A leucine lies midway along the helical stretch where this nanobody meets its target, a DNA-binding helix-turn-helix protein from Bifidobacterium. Every structure and binding outcome here is a computed prediction rather than a measurement.

Target sequence: MIESKLTTTKEQAMSLKSMIEKRHTTQTQLAQKSGIPQPTISEYVTGKRPVSNMTVGTALKLMEALNTKKIHDLM

Starting nanobody: QVQLQESGGGLVQPGGSLRLSCAASGTIISSNVMGWYRQAPGKERELVASILPSGFEWYAESVEGRFTISRDNVKNTLYLQMNSLKPEDTAMYYCRDDDRGSWGQGTQVTVSS

Predicted complex (target, then binder):
Amino acid sequence: MIESKLTTTKEQAMSLKSMIEKRHTTQTQLAQKSGIPQPTISEYVTGKRPVSNMTVGTALKLMEALNTKKIHDLM
Amino acid sequence: QVQLQESGGGLVQPGGSLRLSCAASGTIISSNVMGWYRQAPGKERELVASILPSGFEWYAESVEGRFTISRDNVKNTLYLQMNSLKPEDTAMYYCRDDDRGSWGQGTQVTVSS
């Protein structure tokens, strides 16, 4: 439920893909900075893994690495 | 075995302040994603603030600018400084080690005139 609340915003959200592009970085670089395996990041970007299943810890690590405090930027 | 014990809750007037503490054993707070969650009557439990091992802090929009998460690595204790409290902050507040999935028992915060 807490994870649902972090991942279910319906506002003008940036996707993880869009944030990677906006920050001029790569999935490999994001993996290195966040500690999240690159294959896991790829699955979120492609939609193979739904962002609604993202844990709070994973979301926070990605937000830190992408220099954003807005969780909807991962959606 | 992780144990998290919250304290510092209570009854306070609107505009007041409280500091919550979470004493931890069986885990090292500075090495894990730690968070404060709250649950108001009839509502879902929600993340209020979090701190990562790096020191990166995150706050829910409803509390940003009023609440401050911090930790004391020597005492292995997590804190939530709550200022400018509002009636809508009334809830049971829980400490969580997000990496271990462990919860504290909660401490009640009630903001009422």

Numbering runs sequentially along each chain, without an antibody scheme. That leucine is target L60, flanked by V56, G57, K61, M63 and E64, with T68 and K69 in the loop beyond. At the start, the binder's CDR2 lays L52, F56 and W58 against this surface, while its S54 hydrogen-bonds to target E64. Each mutant is made from the best design so far and compared with it.

## Mutant 1: positions 33 and 57

I'd call V to A at position 33, with E to K at position 57, a predicted loser for binding. In CDR1, binder V33 grazes target G57, L60 and K61, whereas alanine reaches only G57. In CDR2, binder E57 makes a backbone hydrogen bond to target K69, which the new lysine merely brushes. Lost bulk or neighbouring positive charges could each be responsible, and neither edit is kept.

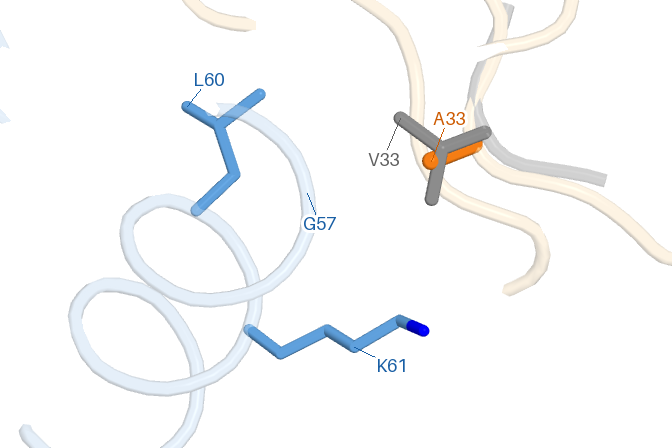
V to A at position 33 beside target G57, L60 and K61, with the old side chain gray, the new one orange and target residues blue. Dashes in these pictures mark polar contacts in a single prediction; only those that persist from model to model count as bonds in the text.

## Mutant 2: positions 33 and 52

The predicted effect of V to S at position 33, with L to F at position 52, is strongly detrimental. Binder L52 had rested against target L60, K61 and E64, but the mutant finds no reliable placement. Serine removes hydrophobic surface and phenylalanine may crowd the helix, though the pairing leaves the blame unassigned.

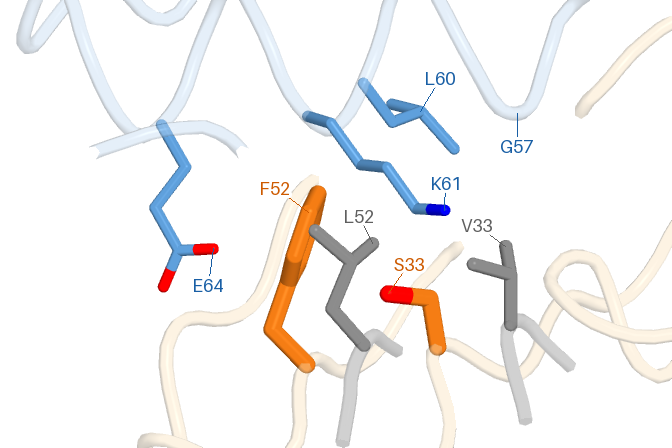
V to S at position 33 and L to F at position 52, with target G57, L60, K61 and E64.

## Mutant 3: position 33

With V to Y at position 33, the nanobody is predicted to perform far worse than the best design so far. Valine's light touch on target G57, L60 and K61 gives way to an uncertain pose. Any spare room here is probably too small for an aromatic ring.

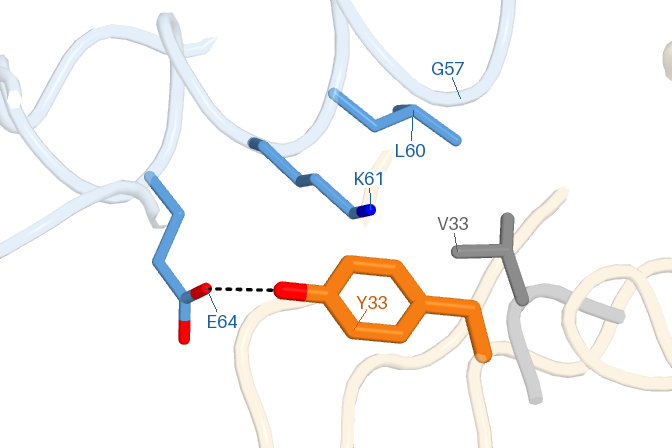
V to Y at position 33 near target G57, L60, K61 and E64.

## Mutant 4: positions 33 and 98

Given V to I at position 33 and D to F at position 98, the model expects improved binding. Binder I33 now packs against target K61, whose long hydrocarbon stem suits an aliphatic partner. In CDR3, F98 keeps the contact with target V56 but gives up aspartate's hydrogen bond to the target G57 backbone. Elsewhere, binder S50 gains target L60 and binder L52 lets go of K61. Better hydrophobic packing is a plausible cause, although neither edit can be credited alone. Both carry forward.

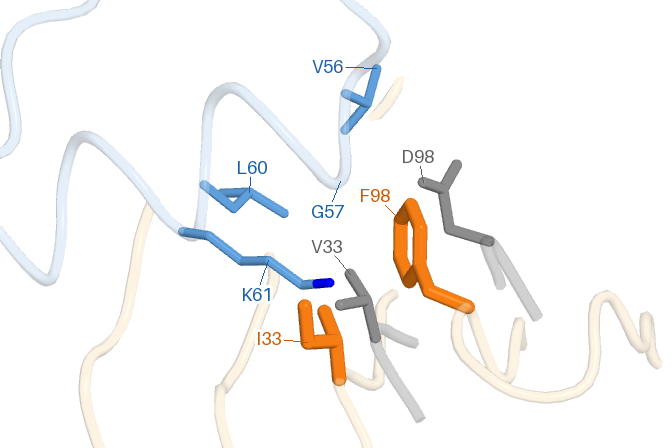
V to I at position 33 and D to F at position 98, with target V56, G57, L60 and K61.

## Mutant 5: positions 96 and 98

Predicted affinity goes down with R to Y at position 96 and F to W at position 98. Binder position 96, in CDR3, has no lasting target contact either way, while W98 reaches target G57 as well as V56. The contacts do not explain the decline, a reminder that touching more of the target need not help. Both edits are dropped.

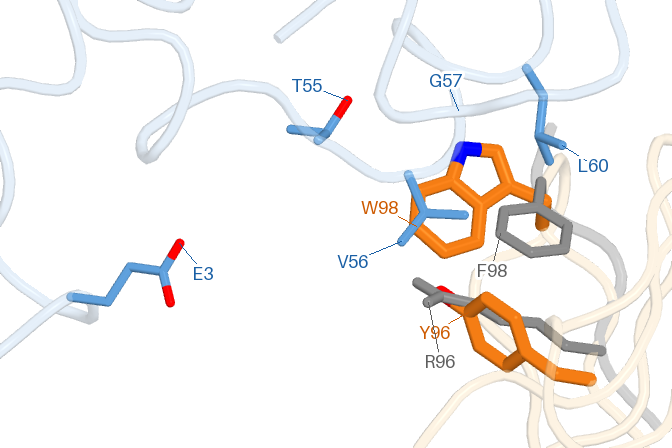
R to Y at position 96 and F to W at position 98, with target residues including V56, G57 and L60.

## Mutant 6: position 52

All told, the mutant with L to N at position 52 is predicted to bind much more weakly. The binder's leucine had packed against target L60 and E64, and with asparagine the complex cannot be placed with confidence. The two side chains are similar in size, so a polar amide is probably a poor partner for the greasy L60.

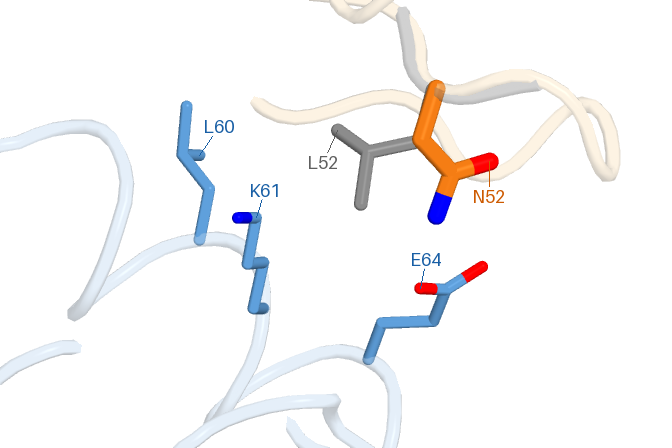
L to N at position 52, laid onto the earlier design's pose, with target L60, K61 and E64.

## Mutant 7: positions 52 and 96

I'd call L to F at position 52, with R to A at position 96, a heavy loser in predicted binding. No dependable pose survives. Binder R96 had no stable hold on the target, which casts suspicion on the ring replacing L52 beside target L60 and E64. The arginine could still matter by supporting the nanobody's own structure.

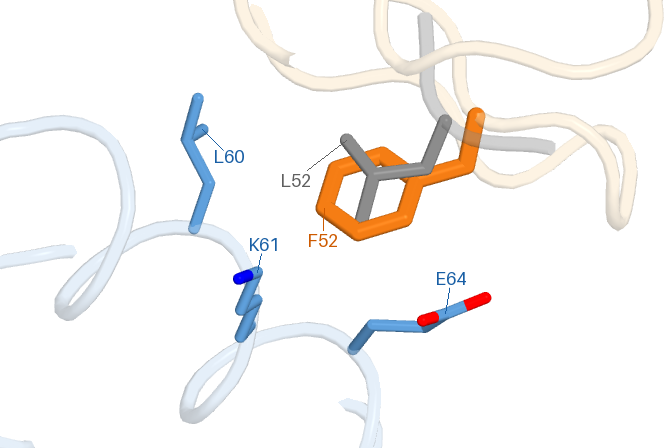
L to F at position 52 beside target L60, K61 and E64.

## Mutant 8: position 56

The modelled effect of F to R at position 56 is severely detrimental. Binder F56 had lain against target M63, E64 and K69, and arginine leaves the docking unresolved. A salt bridge to E64 might look tempting, but this spot seems to favor a ring over methionine and the stems of the charged residues.

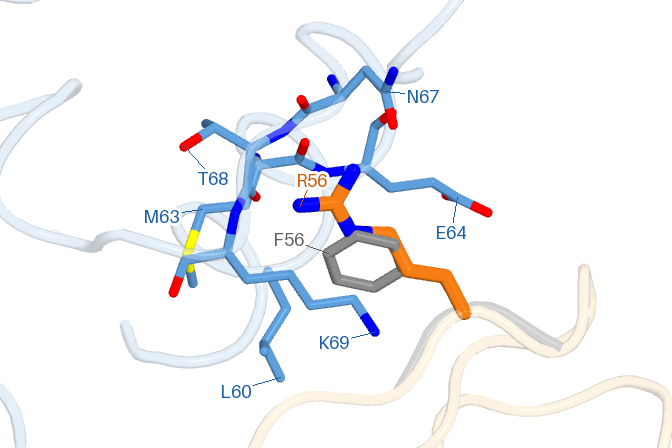
F to R at position 56, laid onto the earlier design's pose, with target residues including M63, E64 and K69.

## Mutant 9: position 56

With F to W at position 56, the nanobody is predicted to outperform the best design so far. Binder W56 meets the same target residues as phenylalanine did: M63, E64 and K69. Its broader indole ring presumably covers them more fully. This single edit earns the credit and is kept.

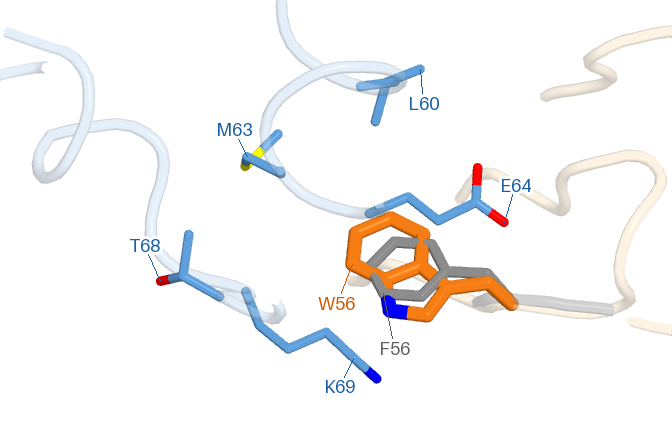
F to W at position 56, with the old binder laid onto the new pose, beside target residues including M63, E64 and K69.

## Mutant 10: positions 31 and 98

Given S to E at position 31 and F to E at position 98, the model expects better binding. Binder position 31, in CDR1, makes no persistent target contact before or after. Binder E98 still packs on target V56, so a ring is not required there, and binder I33 gains target G57. The added negative charge may suit this lysine-rich target, but no new salt bridge appears and the edits are not tested separately. Both carry forward.

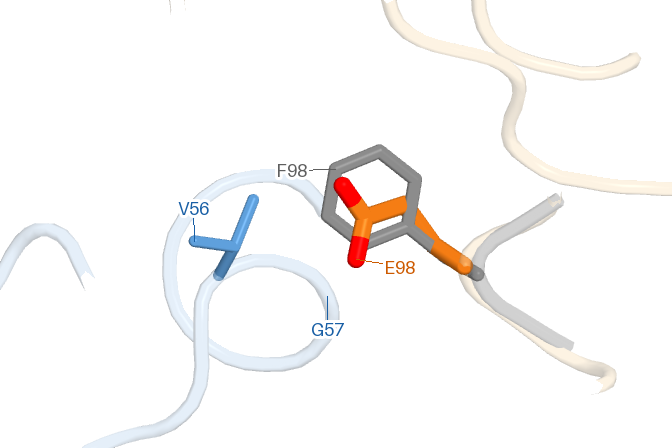
F to E at position 98, with the old binder laid onto the new pose, beside target V56 and G57.

## Mutant 11: positions 52 and 54

Predicted affinity falls sharply with L to I at position 52 and S to N at position 54. Before, binder L52 packed on target L60 and E64, and binder S54 hydrogen-bonded to E64. Afterwards there is no trustworthy pose. Isoleucine branches closer to the backbone and asparagine is longer than serine, so either could upset a close fit.

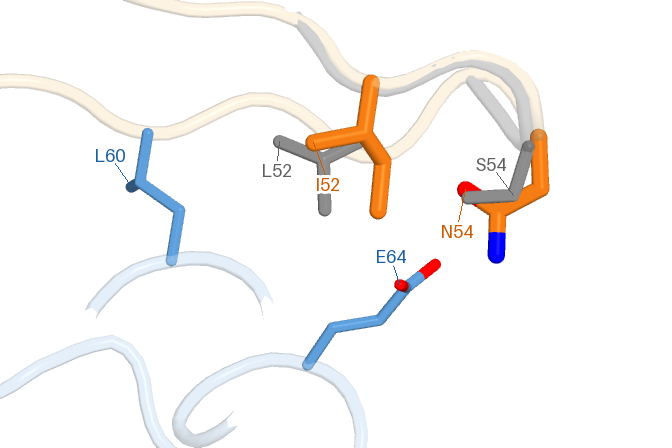
L to I at position 52 and S to N at position 54, laid onto the earlier design's pose, with target L60 and E64.

## Mutant 12: position 56

All told, W to K at position 56 is expected to weaken binding greatly. The binder loses its ring over target M63, E64 and K69, and no convincing arrangement replaces it. As with arginine, a flexible, positive side chain seems unable to stand in for a flat aromatic face, especially beside the target's own lysine.

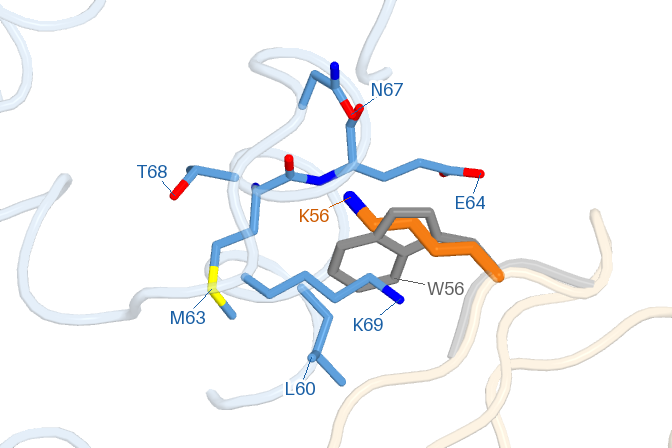
W to K at position 56, laid onto the earlier design's pose, with target residues including M63, E64 and K69.

## Mutant 13: position 50

I'd call S to N at position 50 a loser by a wide margin in predicted binding. This CDR2 residue of the binder touches target L60 both before and after, so the contacts alone do not account for the drop. Perhaps the larger amide is cramped or buried without a hydrogen-bond partner.

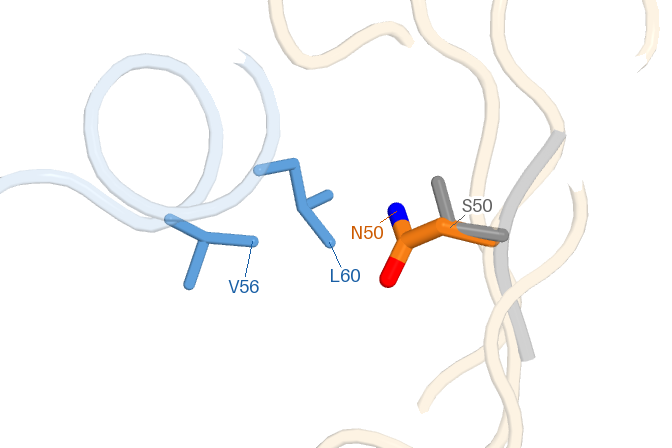
S to N at position 50 beside target V56 and L60.

## Mutant 14: position 58

The computed effect of W to Q at position 58 is very unfavorable. Binder Q58 still touches target L60, M63 and K69, but tryptophan's hydrogen bond to the K69 backbone is gone. A new contact between binder W56 and target T68 does not compensate. The indole probably matters both as a broad hydrophobic surface and as a well-placed hydrogen-bond donor.

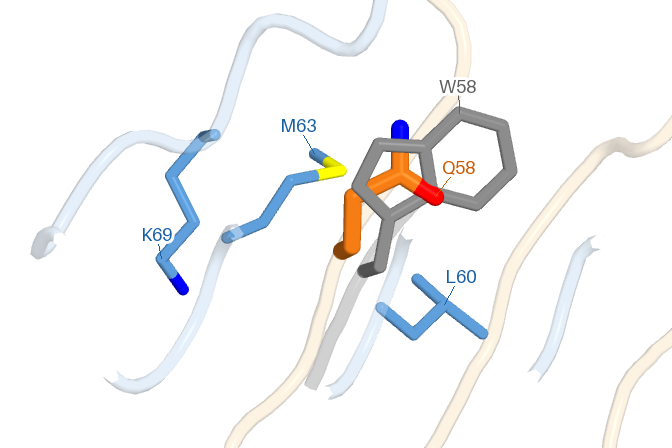
W to Q at position 58 with target L60, M63 and K69.

## Mutant 15: position 52

With L to P at position 52, the nanobody is predicted to fare much worse than the best design so far. Leucine's packing on target L60 and E64 gives way to an unsettled complex. Proline is nonpolar, but it lacks leucine's reach and may distort the CDR2 backbone.

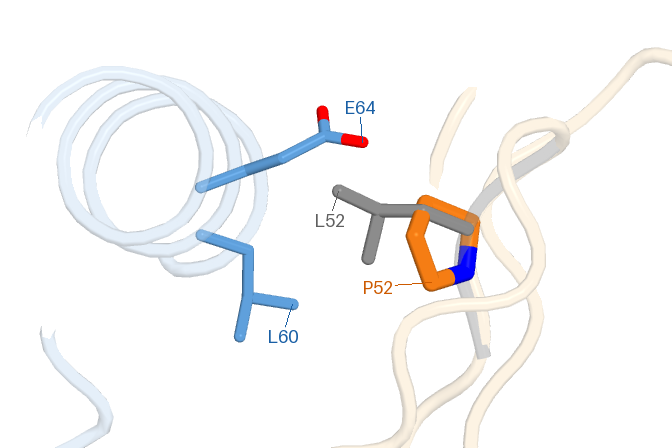
L to P at position 52, laid onto the earlier design's pose, with target L60 and E64.

## Mutant 16: positions 52 and 56

Given L to K at position 52 and W to N at position 56, the model expects greatly diminished binding. The binder gives up hydrophobic cover over target L60, M63, E64 and K69, and no firm pose emerges. Either edit might suffice, since polar replacements at each position have already fared poorly alone.

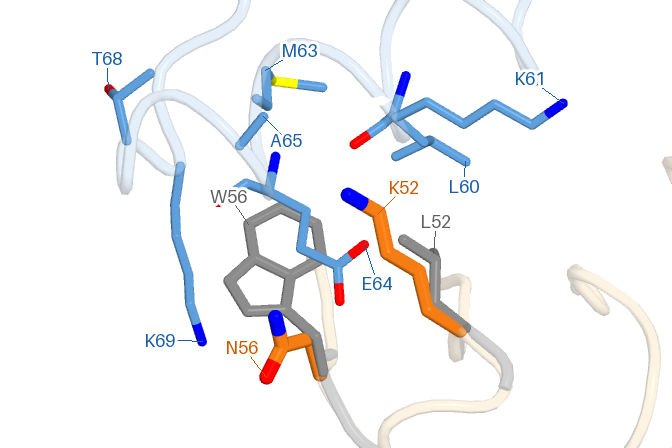
L to K at position 52 and W to N at position 56, laid onto the earlier design's pose, with target residues including L60, M63, E64 and K69.

## Mutant 17: position 50

Predicted affinity drops steeply with S to I at position 50. Binder S50 had sat against target L60, and although isoleucine looks like a natural partner for leucine, the pose becomes unreliable. With both a polar and a nonpolar enlargement faring badly, limited space is the likeliest explanation.

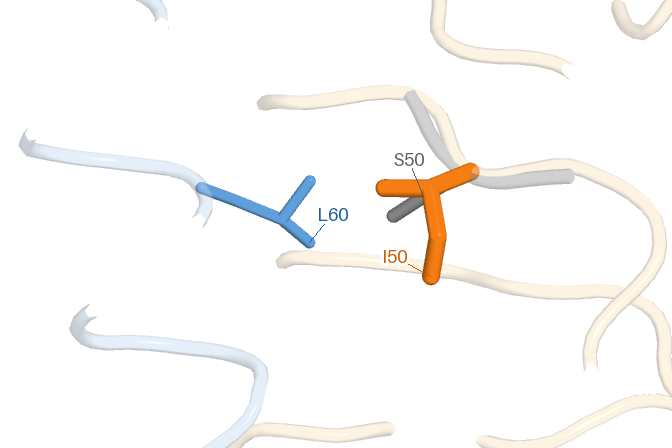
S to I at position 50 beside target L60.

## What this target wants

The best design overall is mutant 10, which carries E31, I33, W56 and E98. Its modelled interface is confident, and it is predicted to bind far better than the starting nanobody.

Final sequence: QVQLQESGGGLVQPGGSLRLSCAASGTIISENIMGWYRQAPGKERELVASILPSGWEWYAESVEGRFTISRDNVKNTLYLQMNSLKPEDTAMYYCRDEDRGSWGQGTQVTVSS

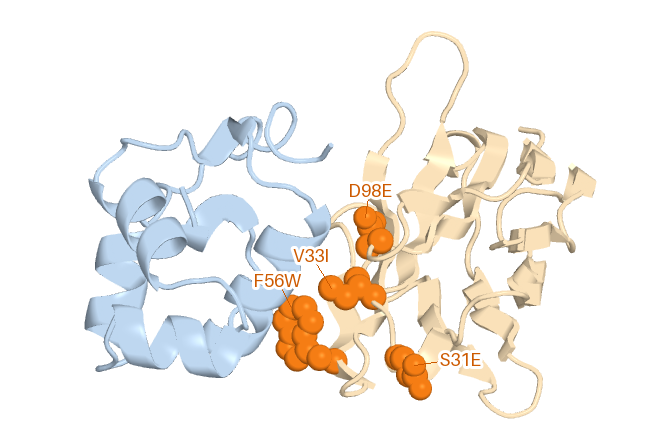
The whole final complex, with the target pale blue, the binder pale orange and side chains that differ from the start as orange spheres.

The predictions favor a closely fitted CDR2 over target L60, M63, E64 and K69. On the binder, that means a small serine at 50, leucine at 52, an aromatic ring at 56, preferably tryptophan, and tryptophan at 58 for both packing and its hydrogen bond. Binder S54 and E57 are worth keeping for their hydrogen bonds to target E64 and K69, though each is changed only alongside another edit.

Around this core, the models favor a medium aliphatic side chain at binder position 33, against target G57 and K61. Position 98, beside target V56, looks more permissive, and glutamates at 98 and 31 do well together. The predictions argue against enlarging position 50, replacing L52 even with another hydrophobic residue, putting tyrosine at 33, or trading the rings at 56 and 58 for polar or positively charged side chains.